Nanobody mutations against the copper chaperone CopZ

The target is the copper chaperone CopZ from Pedobacter cryoconitis: MKMLGLEISNLKDGYCISTVTLSVLNTPGAYLIAVLPGIMVISYEPLLTSVEKIMRAVTRLGYKIKKIVQ

The starting nanobody, numbered sequentially along its chain, is: QVQLVESGGGSVQAGGSLRLSCVASGDTSSVNVMGWFRQAPGKEREGVAALVKFVNRGYYADSVKGRFTVSLDNAKNTVYLQMNSLKPEDTALYYCAAASNSLGLVFGPSSYRYWGQGTQVTVSA

This is the structural model for those sequences.
């Protein structure tokens, strides 16, 4: 398991947070540690998914990733 | 299991400063979010500050923004709350709390599994 931190533009209200949460949870091997305004922290299994796949789960909803912490 | 012990409370005059500490012990590797809460007599417990450990990011209630700072010393498993420009309204019992995750309700007490005993902060006019 590895850890990934994402700083995300305009991730501010509960609806946005819930929507992004569901998208990441639909990514096999990804598990949410924290979701708060402007950030997500994700635990993931590298054998099942990748940073790129997790980032796509966020960006396909129209959110912009400002910074990545690994 | 995780144990939390707060310290650093006391009495100060308005405008003063205090630094609270919360030392975590036990299975601390499972703790990813730390919160500070407070409760004044006759009021509901309210979230004050929170820290997301992996990204070292602090979150603050509007009432304390610019005055309070949360910080982490990973080597000591200790979270601090630096409280500056204290007001009589800040008088409360302050609690440290810990969780394995937080999914959007960082200032909700129900989001936190582990709690300290609290430390009293009293600010006189």

Every structure and every effect on binding described here is a computational prediction, not an experimental measurement.

Step 1. The first mutation is F to I at position 54, in the binder's CDR2. F54 lies against target residues M3, L4, G5, V41, V69 and Q70. The calculation strongly disfavors the change and yields no reliable placement of the nanobody. This broad, mostly nonpolar patch probably needs the flat face of a ring, which a smaller, branched side chain cannot supply.

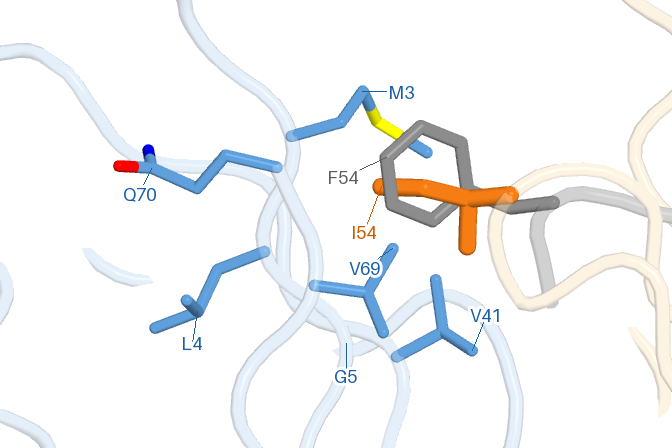
F to I at binder position 54, with the old side chain gray, the new one orange, and target M3, L4, G5, V41, V69 and Q70 blue. Dashes in these pictures mark polar contacts in a single prediction; the discussion ignores those that don't recur across predictions.

Step 2. Also in CDR2, V52 touches the target's I39, and the mutation is V to F at position 52. By the model, this variant is less likely to bind. The ring meets target A34 and L36 instead of I39, while binder L103 gains target I33 and binder V106 loses L36. The added bulk seems to disturb the neighboring packing.

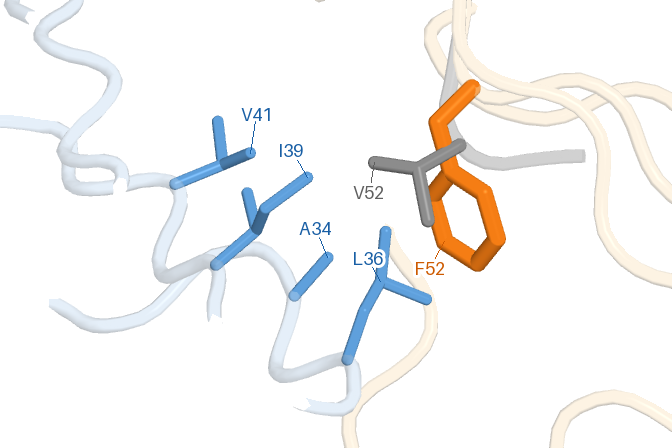
V to F at binder position 52, with target A34, L36, I39 and V41.

Step 3. Next comes V to E at position 55, where the binder's valine rests on target G5, V41 and V69. The variant is heavily disfavored by the calculation, and no trustworthy complex emerges. A likely cause is the cost of taking a carboxylate out of water and setting it against nonpolar groups.

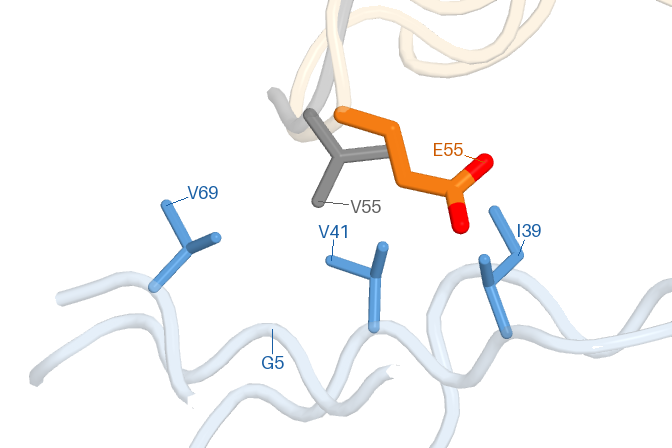
V to E at binder position 55, laid onto the earlier design's pose, with target G5, I39, V41 and V69.

Step 4. The same valine, over target G5, V41 and V69, now undergoes V to F at position 55. The model rates binding as less likely. F55 keeps those partners and reaches target L6, E7 and I39. Binder V52 gains target L36, but binder Y59 no longer packs against P37. A wider footprint need not be a better fit, and this site appears to suit a compact nonpolar residue.

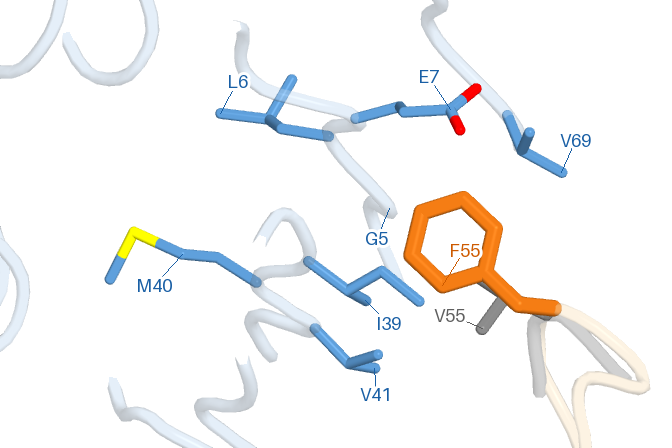
V to F at binder position 55, with target G5, L6, E7, I39, V41 and V69.

Step 5. Two mutations come together: Y to I at position 59 and L to D at position 103. Binder Y59, in CDR2, lies on target L36, P37 and I39 and hydrogen-bonds to the P37 backbone. Binder L103, in CDR3, touches target L32 and A34. The calculation disfavors the pair. I59 retains only L36, without the hydrogen bond, and D103 merely grazes target I33. Both sites give up nonpolar contact, so either could be responsible.

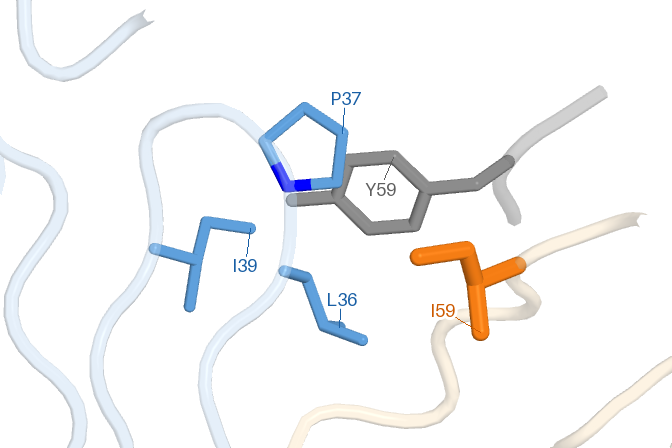
Y to I at binder position 59, with target L36, P37 and I39.

Step 6. This step combines F to D at position 54 with N to D at position 101. Binder F54 covers the target patch around M3, G5 and V41, and binder N101 touches target I33. The result is far less likely to bind, by the model, which cannot place it with confidence. Given step 1, losing the ring may be explanation enough, and the effect of D101 remains unknown.

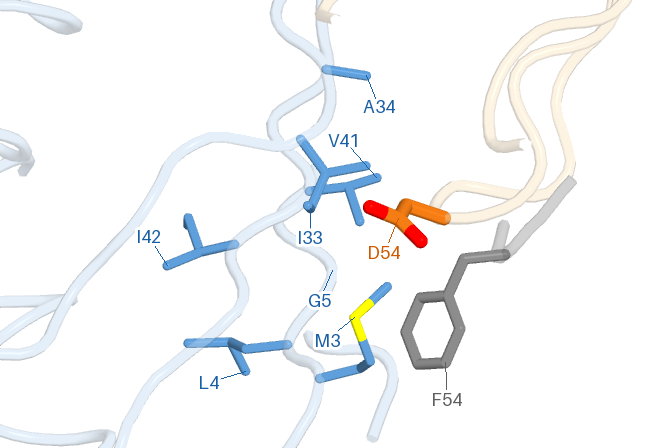
F to D at binder position 54, laid onto the earlier design's pose, with nearby target residues including M3, L4, G5 and V41.

Step 7. In CDR3, the mutation is V to P at position 106, whose valine contacts the target's L36. The calculation strongly favors it, and this variant becomes the current lead. P106 still meets L36, while binder V52 gains L36 and binder L105 gains target P37. Proline restricts the backbone, so it may hold the loop in a shape that fits this part of the target.

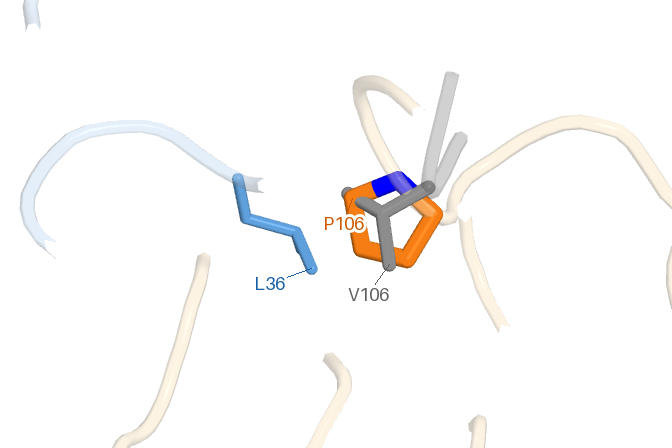
V to P at binder position 106, with target L36.

Step 8. With P106 carried forward, the mutations are Y to E at position 59 and L to D at position 103. In the current lead, Y59 has its hydrogen bond and its packing on target L36, P37 and I39, and L103 touches target A34 and V35. Binding becomes much less likely in the model. E59 keeps only a contact with P37, D103 scarcely reaches target L32 and I33, and binder F54 and V55 both leave target G5. Acids probably suit this nonpolar surface poorly, though their separate effects are unresolved.

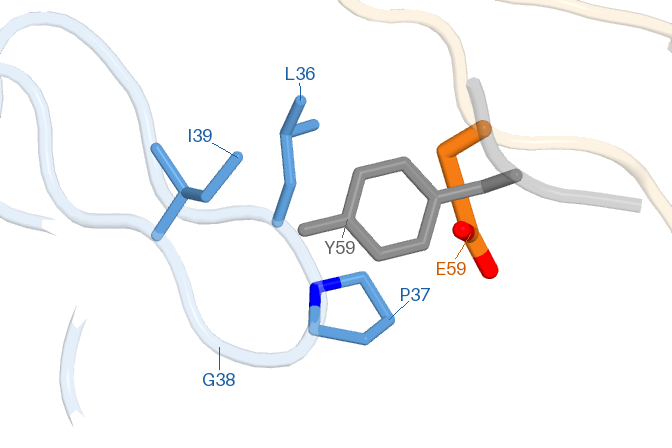
Y to E at binder position 59, with target L36, P37, G38 and I39.

Step 9. F to I at position 54 is now made in the current lead, where F54 still spans target M3, L4, G5, V41, V69 and Q70. It is strongly disfavored by the calculation. This time a complex is modelled, with I54 falling short of V69 and Q70. Binder V52 also loses target L36 and I39, and binder V55 loses V41, suggesting that the ring helps seat the rest of CDR2.

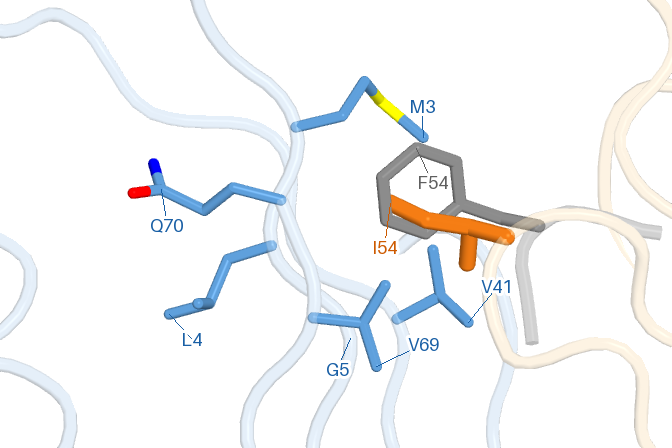
F to I at binder position 54, with target M3, L4, G5, V41, V69 and Q70.

Step 10. V to F at position 55 is also revisited, replacing a valine that here touches target G5, I39, V41 and V69. The variant is less likely to bind than the current lead, by the model. The ring again extends to target L6 and E7, and binder L103 loses target A34. As in step 4, bulk here seems to cost packing elsewhere.

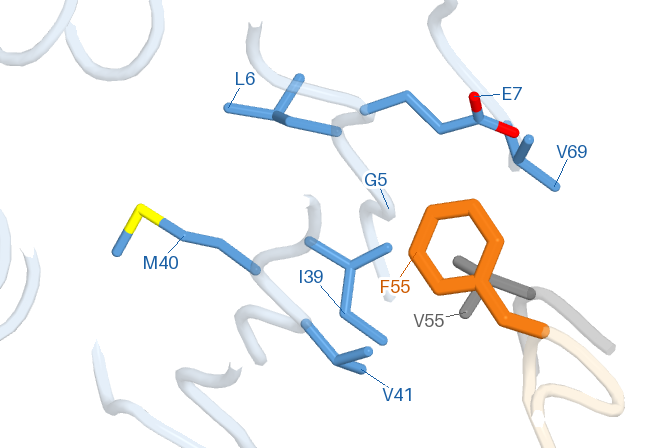
V to F at binder position 55, with target G5, L6, E7, I39, V41 and V69.

Step 11. The binder's proline against target L36 is exchanged, P to T at position 106. The calculation disfavors this by a wide margin. T106 hardly touches L36, binder V52 and V55 lose target I39 and G5 respectively, and binder Y59 loses its hydrogen bond. A salt bridge forms between binder R57 and target E7 but does not compensate. These scattered losses fit the idea that proline organizes the interface.

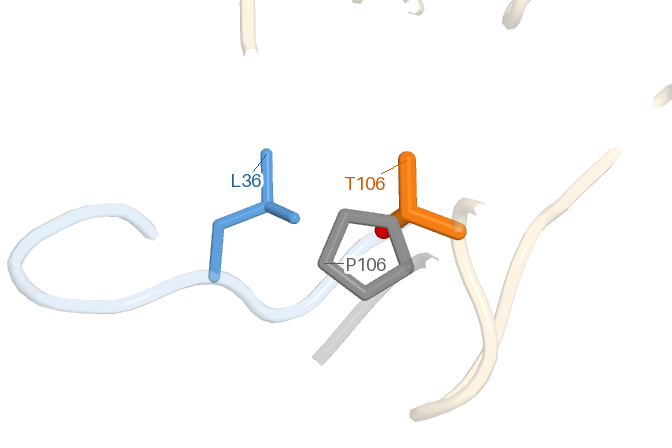
P to T at binder position 106, with target L36.

Step 12. Y to L at position 59 is paired with S to F at position 102. Binder Y59 holds the target's L36, P37 and I39, while binder S102 makes backbone-to-backbone hydrogen bonds with target I33 and V35. The model finds the pair less likely to bind. L59 touches only L36. F102 packs against target A34 and L36, but both it and binder G104 lose their backbone bonds to V35. The ring may pry CDR3 from the target strand, although losing tyrosine could also explain the result.

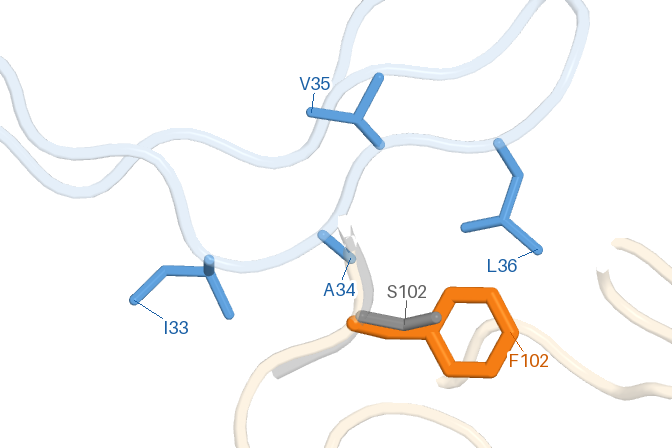
S to F at binder position 102, with target I33, A34, V35 and L36.

Step 13. Next is P to Y at position 106, again replacing the proline that meets target L36. This variant is far less likely to bind, by the model. Y106 packs against target V35 and L36 and hydrogen-bonds to the V35 backbone, and the salt bridge from binder R57 to target E7 reappears. Yet binder V52 and V55 lose I39 and G5, as with threonine. Proline's backbone constraint plausibly matters more than the added contacts.

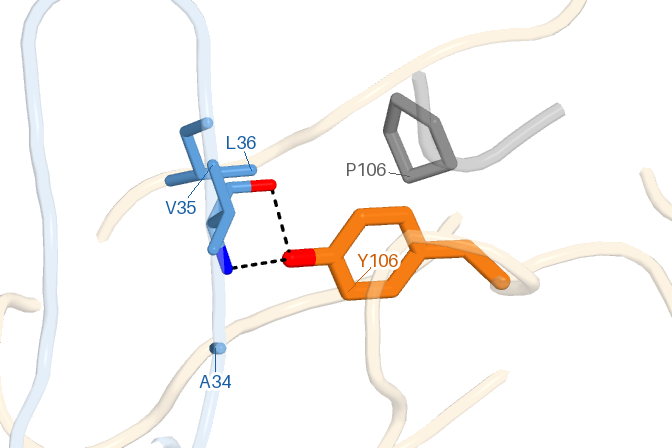
P to Y at binder position 106, with target A34, V35 and L36.

Step 14. The mutation L to M at position 103 replaces a binder leucine lying on target A34 and V35. The calculation is essentially indifferent, and the current lead stays. M103 touches target L32, I33 and V35, so a flexible nonpolar chain of similar size appears to serve about as well.

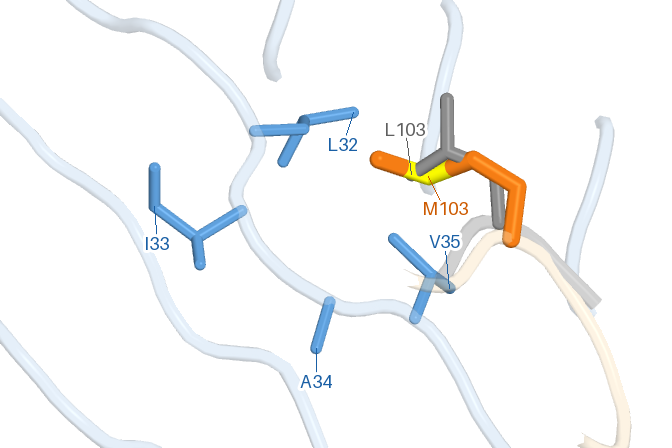
L to M at binder position 103, with target L32, I33, A34 and V35.

Step 15. Y to W at position 59 accompanies L to Y at position 103. The old residues touch target L36, P37 and I39, and target A34 and V35, respectively. The combination is strongly disfavored by the calculation. W59 keeps the hydrogen bond to P37 but not the packing on it, and Y103 bonds to the backbone of target L32. Binder V52, V55 and N101 lose target I39, G5 and I33, respectively. One or both larger side chains may be displacing their neighbors.

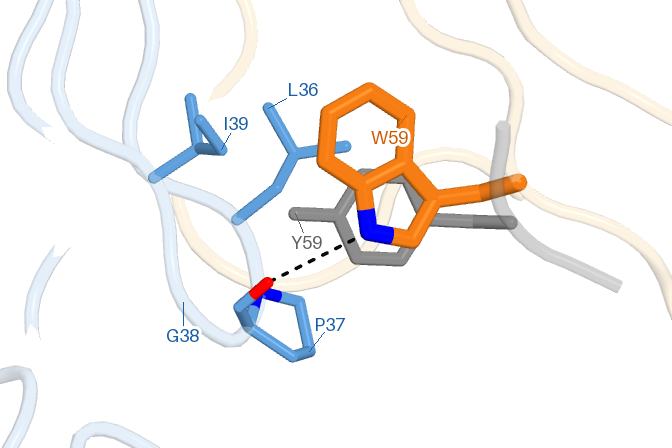
Y to W at binder position 59, with target L36, P37, G38 and I39.

Step 16. The mutations are R to M at position 57 and S to A at position 100. Binder R57 leans on target I39, and binder S100 only brushes target I33. By the model, binding is much less likely. M57 touches target E7 and I39, while A100 remains marginal. Binder V52 and V55 lose I39, and binder Y59 loses its hydrogen bond. The contacts do not reveal which mutation causes these shifts.

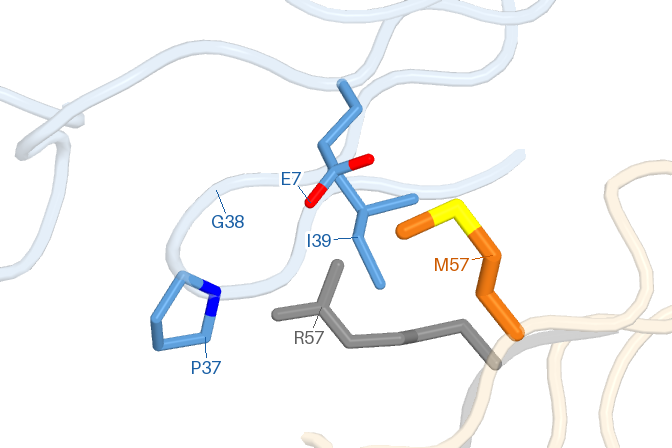
R to M at binder position 57, with target E7, P37, G38 and I39.

Step 17. S to V at position 102 comes with L to V at position 105. Binder S102 pairs with the backbone of target I33 and V35, and binder L105 touches target P37. The calculation favors this variant, which becomes the current lead. V102 preserves the backbone bonds and adds packing on target L36, while V105 only skims L36. Binder N101 gains a hydrogen bond to the target's L32 backbone, though CDR2 sheds some contact with L36 and I39. Valine's preference for strand geometry may help at 102, but neither mutation is tested alone.

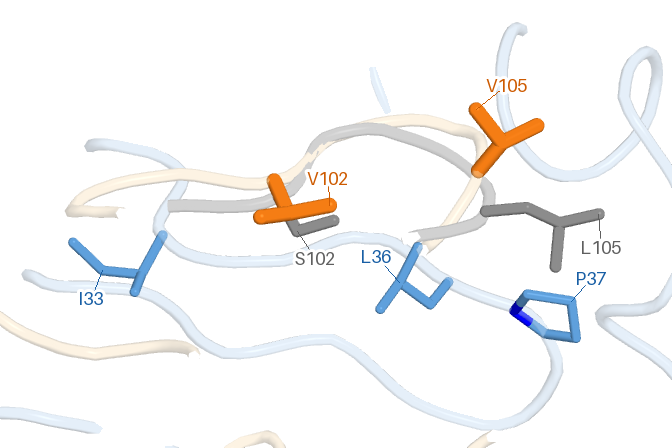
S to V at binder position 102 and L to V at 105, with target I33, L36 and P37.

The best design overall carries V102, V105 and P106. The calculation strongly favors it over the starting nanobody and models its interface with confidence.

Its sequence is: QVQLVESGGGSVQAGGSLRLSCVASGDTSSVNVMGWFRQAPGKEREGVAALVKFVNRGYYADSVKGRFTVSLDNAKNTVYLQMNSLKPEDTALYYCAAASNVLGVPFGPSSYRYWGQGTQVTVSA

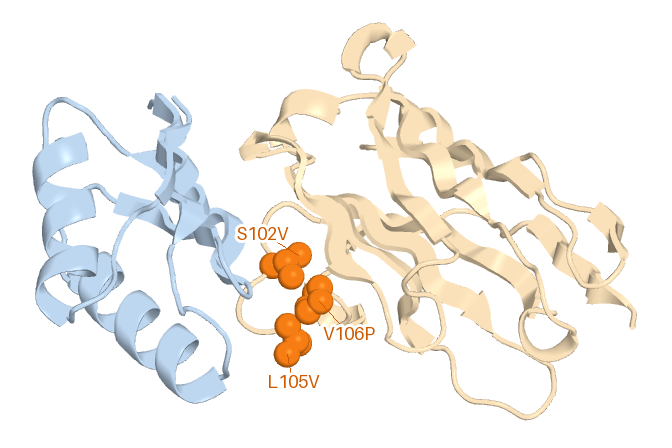
The final complex, with the target pale blue, the binder pale orange, and side chains that differ from the start as orange spheres.

The predictions favor a binder that covers CopZ's largely nonpolar strands with closely fitted side chains. In CDR2, they favor the ring of F54 over the target patch around M3, G5, V41 and V69, flanked by compact valines at 52 and 55. Y59, which packs on target L36 and P37 and bonds to the P37 backbone, is worth keeping, as is R57 against target I39, although both are changed only alongside other mutations.

In CDR3, the predictions favor backbone pairing from binder positions 102 and 104 to target I33 and V35, leucine or methionine at 103, and above all proline at 106 beside target L36. Valines at 102 and 105 are favored as a pair. The model argues against acids facing the nonpolar surface, rings at 52, 55 or 106, and extra contacts gained at the expense of existing packing or backbone bonds.